Mutations in an antibody Fv modelled against ComFB

The target was the competence protein ComFB from Tissierellia, possibly a single domain of it.

Target sequence: MKLHNLIEDEVFNAIDSIKNEVQVKCLCEKCKLDIAAIALNNLSPKYIVTEEGYVYAKANSMNYQFNTDVIAAVTEAMKIVGKNPKHD

Starting Fv, with heavy (HC) and light (LC) chains each numbered sequentially: VH: QVQLQQPGAELVKPGASVKMSCKASGYNFLIGDITWVKQRPGQGLEWIGDIQPYNGATNYNEKFKSKATLTVDTSSSTAYMQLRSLTSEDSAVYYCARYPINIPGANSGNRYWGQGTSVTVSS VL: DIVLTQSPVSLAVSLGQRATISCRASESLIEDDYNELYWYQQKPGQAPKLLIYRASNLKSGIPARFSGSGSRTDFTLTIHPVEADDVATYYCQQDKKYPLTFGGGTKLEIK

Co-folded model of the target and the binder:
């Protein structure tokens, strides 16, 4: 069993989904982590205690409002990082 | 593959309202805006407005603000447009289209159209 | 509102020849170093189909005989060589400023 924030997984999934849709100025690991940090700081964490299989079940049961909030936070973070890339 | 399914035709009476659907598939509905366009027979294209599915935000052409209402149901990946107080001037084909999400670096070539709903307002 | 003026309203072109369609905007369409001008083809009874995005970029799957050029306020769609399948109405659209607007359309016919 381990403590896990479900929002982190959803944020990285959203970054990947939007990346396939658009070409941001920088998609290196640094920019990806900057986007994730900004997005996570604008979302409420959802910590759970999980086994590996239980994580997948919880993620699958999360609804459209949860995904919508994550997409919105990641979209705004991409706007911020895209205008001010930290590493070029 | 990206698809936007619209009902083919609607026959409605003057003064009534109609609500038409645009069901999206083949992409993440939250990532892409739904745009609505009017075309009267033998005439050009008029932009009605758009809606961002992930936050429900709308932008309307002022000409259509009192005529059209745009909504989405994200759980069914469906956008809706309701037209109210129908007159013969509202007889047209109405298209929905998926436009790219508005962030820096968006691939602006990702624009896909439904086949349109033909609305006939019979007198 | 940004007005897009297309010319000509219609044209007839022989197979294998060049068709040239103009779109003039009432103000510059440049946003963040991109011309936000789009070209669509529409055949009778069909939805508009994107040909060219951001003035000069050919949409994937569109034949290379379609090309776009121009900047700021003056834009051109060129079809060379013209084929029978190109009989349609062509529209320009701007996506710089709300409300989004379309040109009046140009009908292409084979003579």
């Amino acid at each position: 069993m381990k403590l896990h924030n479900l929002i982190e997984d959803e944020v990285f999934n959203a970054i990947d989904s939007i990346k396939n849709e658009v070409q941001v100025k920088c998609l290196c690991e640094k920019c990806k982590l900057d986007i994730a940090a900004i997005a996570l700081n604008n979302l409420s964490p959802k910590y759970i205690v999980t086994e590996e299989g239980y994580v997948y079940a919880k993620a699958n049961s999360m609804n459209y409002q949860f995904n919508t909030d994550v997409i919105a936070a990641v979209t705004e973070a991409m706007k911020i990082v895209g205008k001010n890339p930290k590493h070029d | 593959q990206v698809q936007l399914q619209q009902p083919g035709a609607e026959l409605v009476k003057p003064g009534a309202s109609v609500k038409m659907s645009c069901k999206a598939s083949g992409y993440n509905f939250l990532i892409g805006d739904i745009t609505w366009v009017k075309q009267r027979p033998g005439q050009g294209l008029e932009w009605i407005g758009d809606i961002q599915p992930y936050n429900g935000a709308t932008n309307y052409n002022e000409k259509f603000k009192s005529k059209a209402t745009l909504t989405v149901d994200t759980s069914s990946s469906t956008a809706y447009m309701q037209l109210r107080s129908l007159t013969s001037e509202d007889s047209a084909v109405y298209y929905c289209a998926r436009y790219p999400i508005n962030i820096p670096g968006a691939n602006s070539g990702n624009r896909y159209w439904g086949q349109g709903t033909s609305v006939t307002v019979s007198s | 509102d940004i007005v897009l003026t297309q010319s000509p309203v219609s044209l007839a072109v022989s197979l294998g020849q060049r068709a040239t369609i103009s779109c003039r905007a009432s103000e510059s369409l440049i946003e963040d170093d991109y011309n936000e001008l789009y070209w669509y083809q529409q055949k009778p009874g069909q939805a508009p189909k994107l040909l060219i995005y951001r003035a000069s970029n050919l949409k994937s799957g569109i034949p290379a005989r379609f090309s776009g050029s121009g900047s700021r306020t003056d834009f051109t769609l060129t079809i060379h060589p013209v084929e029978a399948d190109d009989v349609a109405t062509y529209y320009c659209q701007q996506d710089k400023k709300y409300p989004l607007t379309f040109g009046g359309g140009t009908k292409l016919e084979i003579k």

All structures and binding outcomes described here were predicted by computation, and none was measured.

1. Predicted binding by the HC N28D + LC D32Y mutant trailed that of the starting design, the initial baseline. Neither HC N28 in CDR-H1 nor LC D32 in CDR-L1 had made a steady target contact, and the mutant could not be placed reliably. The contacts therefore left the decline unexplained.

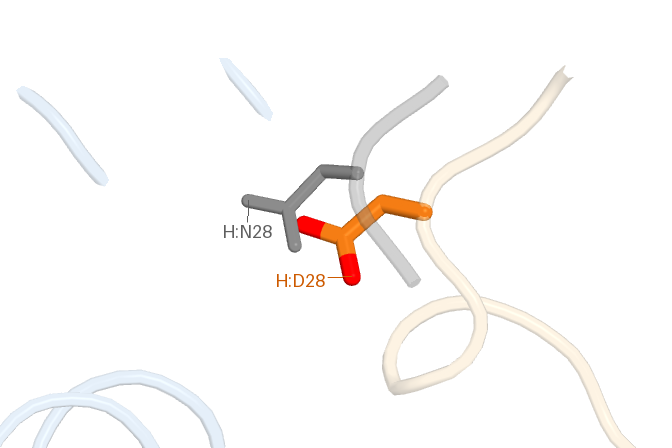
HC N28D with no target residue near enough to draw; close-ups show old side chains in gray, new ones in orange and target residues in blue. The close-ups each come from a single predicted structure, whose polar contacts are dashed; the discussion ignores those that don't recur across predictions.

2. Relative to the baseline, HC I101N + I103Q made the predicted interaction much weaker. In CDR-H3, I101 had rested against target V22, and I103 against target T75 and M78. The mutant had no dependable binding mode, plausibly because polar amides were poor substitutes for hydrocarbon on this largely nonpolar helical surface.

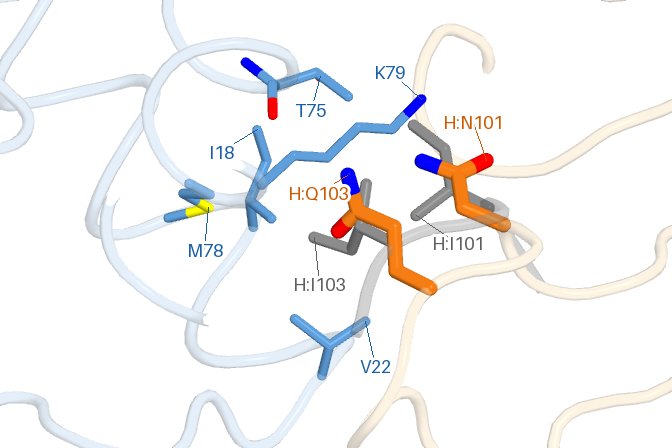
HC I101N + I103Q overlaid on the earlier pose, with target I18, V22, T75, M78 and K79.

3. Modelling suggested that HC G105S + A106G greatly hindered recognition of the target. In CDR-H3, G105 had grazed target Q23, while A106 had lain against target V22. No trustworthy pose emerged. Moving the glycine may have changed the shapes available to the loop, and it also removed the methyl group that met V22.

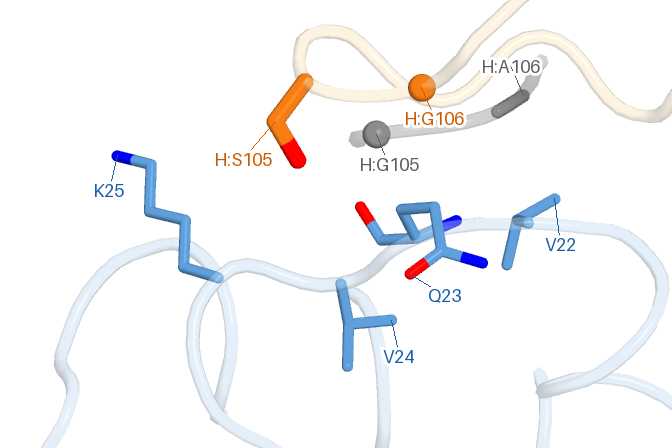
HC G105S + A106G overlaid on the earlier pose, with target V22, Q23, V24 and K25.

4. The verdict on HC Y54N + N102R was improved predicted binding, and this mutant became the baseline. In CDR-H2, Y54 had covered target A72 and T75, whereas the smaller asparagine met only A72. CDR-H3 position 102 merely brushed target K79 before and after. Nearby, HC Q52 gained a hydrogen bond to target E76, so removing the ring may have let CDR-H2 settle closer, although neither mutation was tested alone.

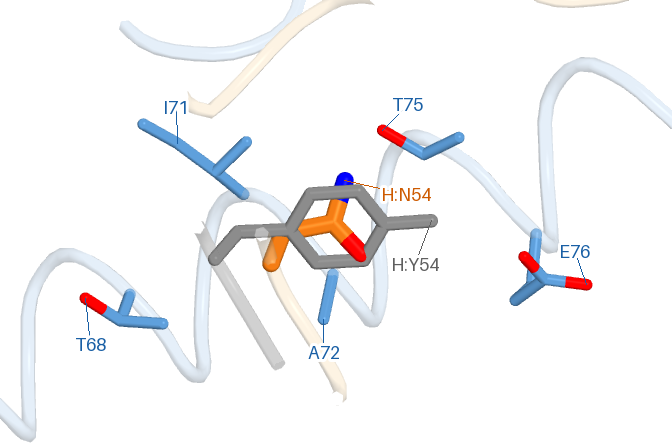
HC Y54N with target T68, I71, A72, T75 and E76.

5. With HC N54T + R98F in place, the binder was predicted to underperform the baseline by a wide margin. N54 had contacted target A72, and R98 in CDR-H3 had formed a salt bridge with target E21. The mutant's placement was uncertain. Phenylalanine cannot pair with a carboxylate, which offered a likely explanation, though the branched threonine may also have contributed.

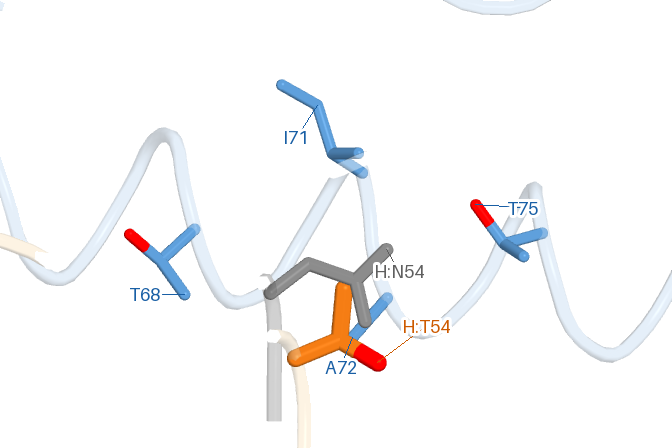
HC N54T with target T68, I71, A72 and T75.

6. The binder was changed by HC I103L + LC D32Y, and severe impairment of predicted binding followed. HC I103 had sat against target M78, and LC D32 had only skimmed target K83. No convincing complex was obtained. Leucine retains the size and hydrophobicity of isoleucine but branches differently, so the M78 site may have been sensitive to shape.

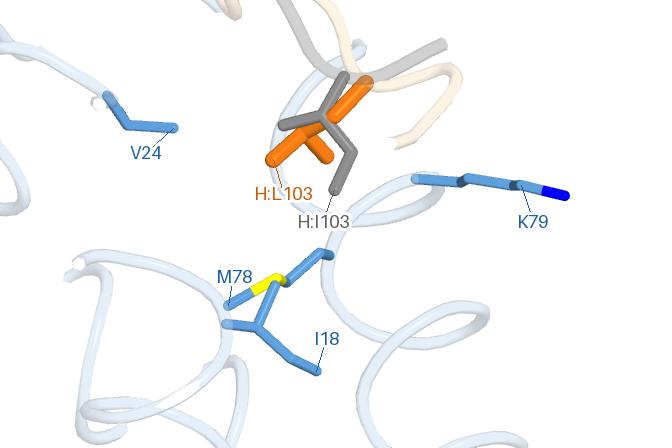
HC I103L with target I18, V24, M78 and K79.

7. Predicted binding by the HC P104L + N110S mutant fell far below that of the baseline. In CDR-H3, P104 had nestled against target G82, and N110 had hydrogen-bonded to target Q23. The mutant lacked a reliable pose. Leucine may have loosened a loop shaped by proline, while serine may have been too short to reach Q23.

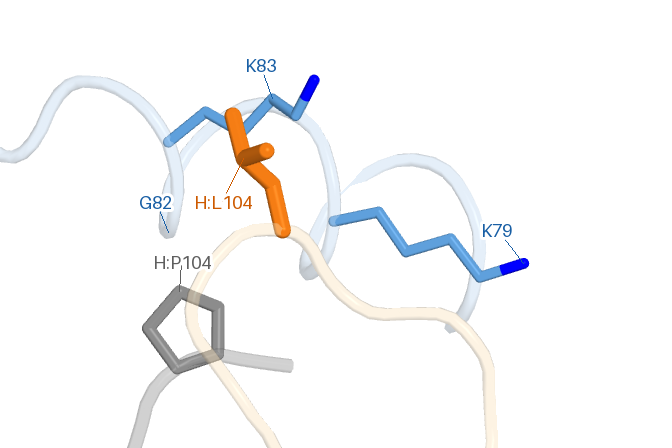
HC P104L overlaid on the earlier pose, with target K79, G82 and K83.

8. Compared with the baseline, HC R102K + P104Y weakened the modelled interaction sharply and left its geometry unresolved. R102 had made only marginal contact with target K79, and lysine preserved its charge. Suspicion thus fell more on P104, whose compact ring seemed suited to the close approach that target G82, lacking a side chain, allowed.

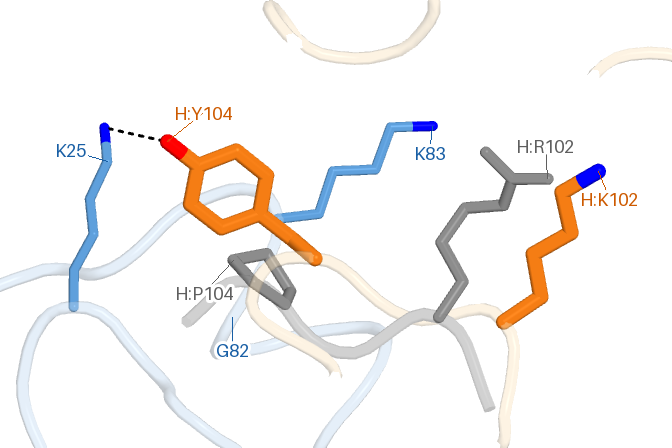
HC R102K + P104Y with target K25, G82 and K83.

9. The model suggested that HC R102N + I103D strongly hindered recognition, and it gave no credible pose. Position 102, at the fringe of target K79, had returned to an asparagine that the starting design accommodated. The likelier cause was therefore aspartate at 103, which put a charge where isoleucine had met the nonpolar target M78.

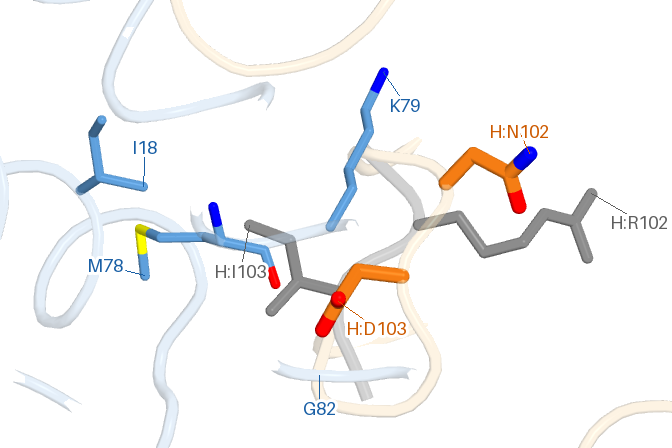
HC R102N + I103D overlaid on the earlier pose, with target I18, M78, K79 and G82.

10. For HC N54H + I103V, the result was much poorer predicted binding. N54 had touched target A72 and I103 target M78, but the mutant could not be positioned with confidence. Valine kept the branching of isoleucine while losing a carbon, perhaps falling short of M78. Histidine may also have disturbed the fit of CDR-H2.

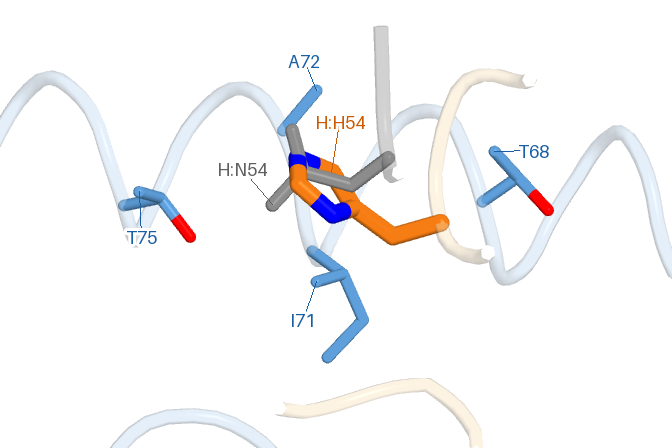
HC N54H with target T68, I71, A72 and T75.

11. Carrying HC I101L + LC D32Y, the binder outperformed the baseline in prediction and replaced it. HC I101 had contacted target V22 and T75, and leucine retained only T75. LC Y32 lay against target K83, which aspartate had scarcely reached, presumably offering its ring to the lysine's aliphatic stem. HC N54 also gained contact with target I71. Since LC D32Y had appeared in weaker mutants 1 and 6, its value apparently depended on the accompanying residues.

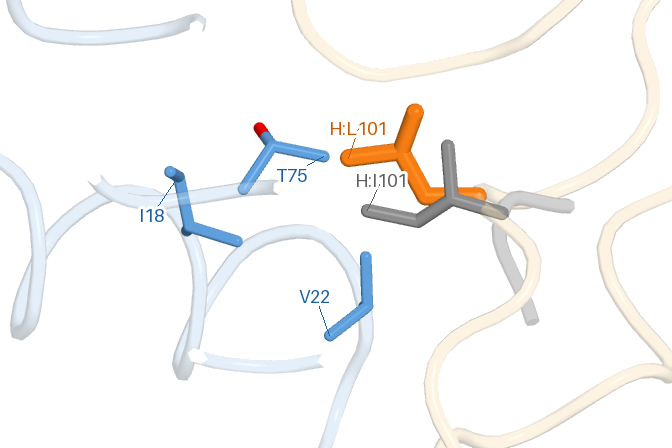
HC I101L with target I18, V22 and T75.

12. Introducing HC L30D + R102H led to a large impairment of predicted binding, with no well-defined pose. L30 in CDR-H1 had leaned on target T68 and I71, whereas R102 had only brushed target K79. Burying a carboxylate against I71 would be costly, making L30D the more plausible cause.

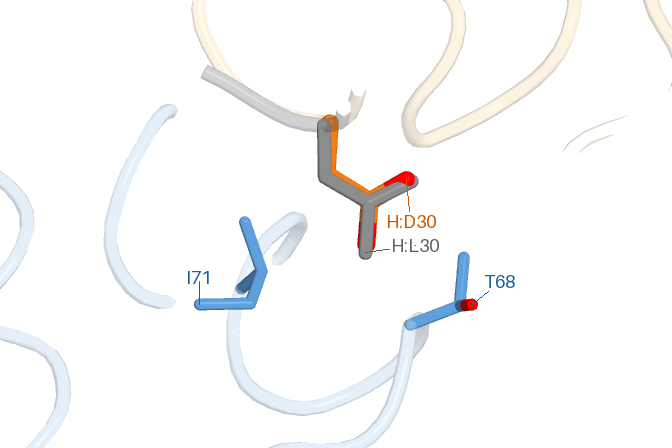
HC L30D overlaid on the earlier pose, with target T68 and I71.

13. Computed binding by the HC I31R + LC Y32H mutant lagged far behind that of the baseline. HC I31 in CDR-H1 had fitted against target I18 and E21, and LC Y32 against target K83. The mutant's orientation was uncertain. Although E21 offered an opposite charge, arginine may have been too long and polar beside I18, and histidine offered K83 a smaller ring.

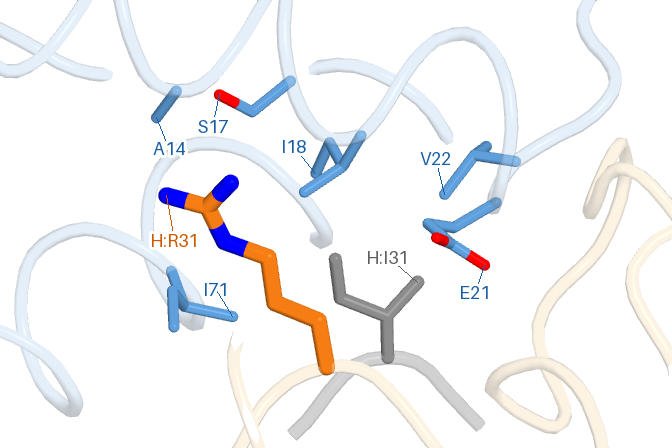
HC I31R with target S17, I18, E21, V22 and I71.

14. Against the baseline, HC N54M + I103W made the predicted interaction far weaker. N54 had by then been touching target I71 and A72 and hydrogen-bonding to target T75, while I103 met target M78. No reliable complex was found. A methionine side chain could not readily replace that hydrogen bond, and tryptophan may have overfilled the M78 site.

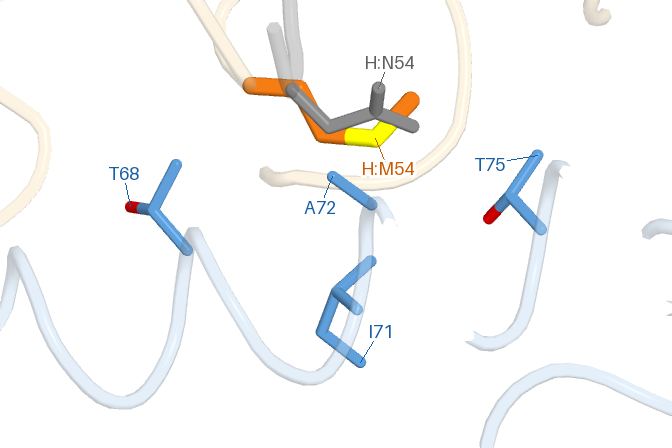
HC N54M with target T68, I71, A72 and T75.

15. Modelling suggested that HC P53V + LC Y34L enhanced recognition, and both were carried into the baseline. Neither position, in CDR-H2 and CDR-L1 respectively, touched the target steadily before or after. Elsewhere, HC I31 reached target S17, HC R98 added close contact with target E21, and HC N107 exchanged its hydrogen bond to target Q23 for one between their backbones. The benefit was presumably indirect, through loop positioning.

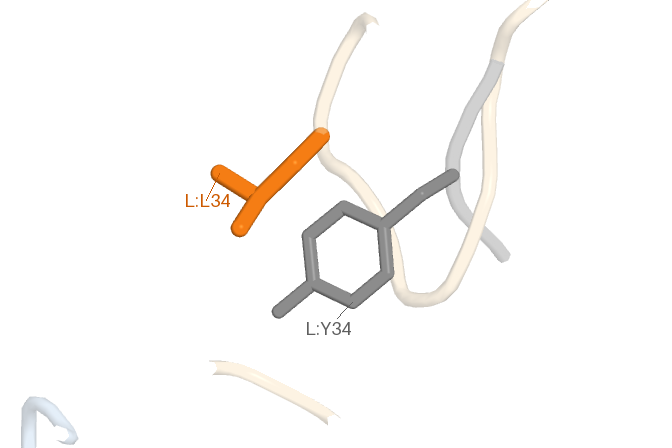
LC Y34L, with no target residue near enough to draw.

16. The outcome for HC I31T + N55S was poorer predicted binding. I31 had spanned target S17, I18 and E21, but the smaller, more polar threonine kept only E21. In CDR-H2, serine lost the hydrogen bond from N55 to target E76. HC R98 also lost its packing against E21, and HC N107 its backbone bonds to target V22 and Q23, suggesting that the loosening had spread to CDR-H3.

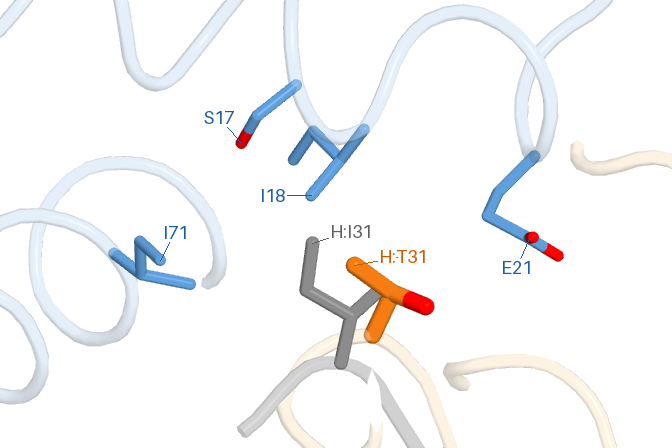
HC I31T with target S17, I18, E21 and I71.

17. With HC L30H + N55S, the binder was predicted to fall well short of the baseline and had no dependable pose. L30 had covered target T68 and I71, and N55 had bonded to target E76. Serine probably gave up that bond again, while the flat, polar histidine may have suited I71 less well than leucine.

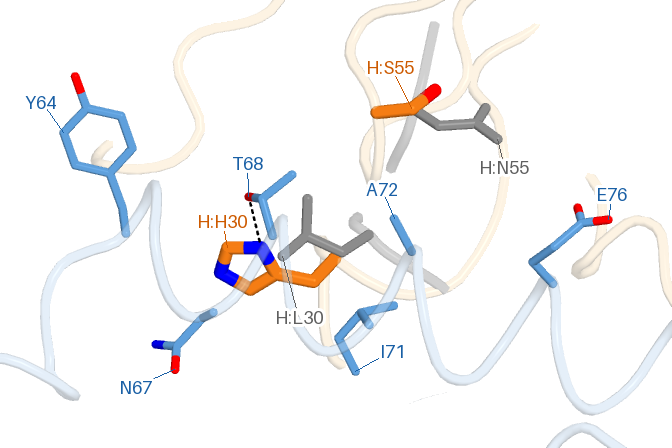
HC L30H + N55S with target Y64, T68, I71, A72 and E76.

18. The binder was altered by HC N107V + S108R, and predicted binding was impaired. In CDR-H3, N107 had formed backbone hydrogen bonds with target V22 and Q23, and S108 had both touched V22 and bonded to its backbone. V107 only grazed V22, and R108 made no steady contact. Packing of HC R98 against target E21 and of LC Y32 against target K83 also disappeared. The bulkier side chains may have prevented the backbones from pairing.

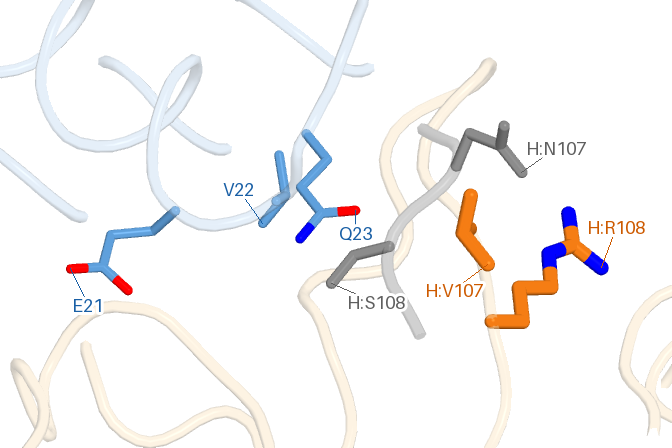
HC N107V + S108R with target E21, V22 and Q23.

Mutant 15 was the best design overall, combining HC P53V + Y54N + I101L + N102R with LC D32Y + Y34L. Its predicted binding was far better than that of the starting design, and its interface was modelled with moderate confidence.

Final sequence: VH: QVQLQQPGAELVKPGASVKMSCKASGYNFLIGDITWVKQRPGQGLEWIGDIQVNNGATNYNEKFKSKATLTVDTSSSTAYMQLRSLTSEDSAVYYCARYPLRIPGANSGNRYWGQGTSVTVSS VL: DIVLTQSPVSLAVSLGQRATISCRASESLIEYDLNELYWYQQKPGQAPKLLIYRASNLKSGIPARFSGSGSRTDFTLTIHPVEADDVATYYCQQDKKYPLTFGGGTKLEIK

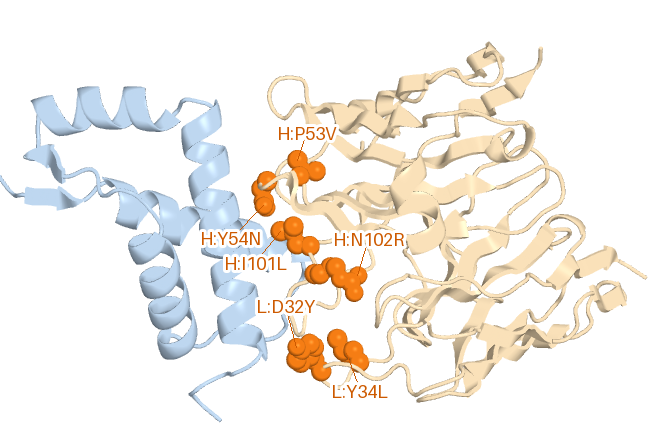
The final complex, with the target in pale blue, the binder in pale orange and side chains differing from the start as orange spheres.

Because mutations came in pairs, preferences at single positions remained inferences. On the target helices, the predictions favored aliphatic side chains: HC L30 against T68 and I71, HC I31 against S17, I18 and E21, HC L101 against T75, and HC I103 against M78. Every mutant that replaced I103 fared far worse, even with leucine or valine. Compact HC P104 suited target K79, G82 and K83, with aromatic LC Y32 beside K83, while framework HC T74 engaged target Y64.

The favored polar contacts were a salt bridge from HC R98 to target E21 and hydrogen bonds from CDR-H2 amides: Q52 to target E76 and K79, N54 to target T75, and N55 to target E76. Small residues at HC 106 to 108 suited target V22 and Q23, with N107 and S108 pairing backbone to backbone. The predictions argued against polar or charged replacements at the aliphatic positions, added bulk at HC 103, 104, 107 and 108, and removal of the partners of target E21 and E76.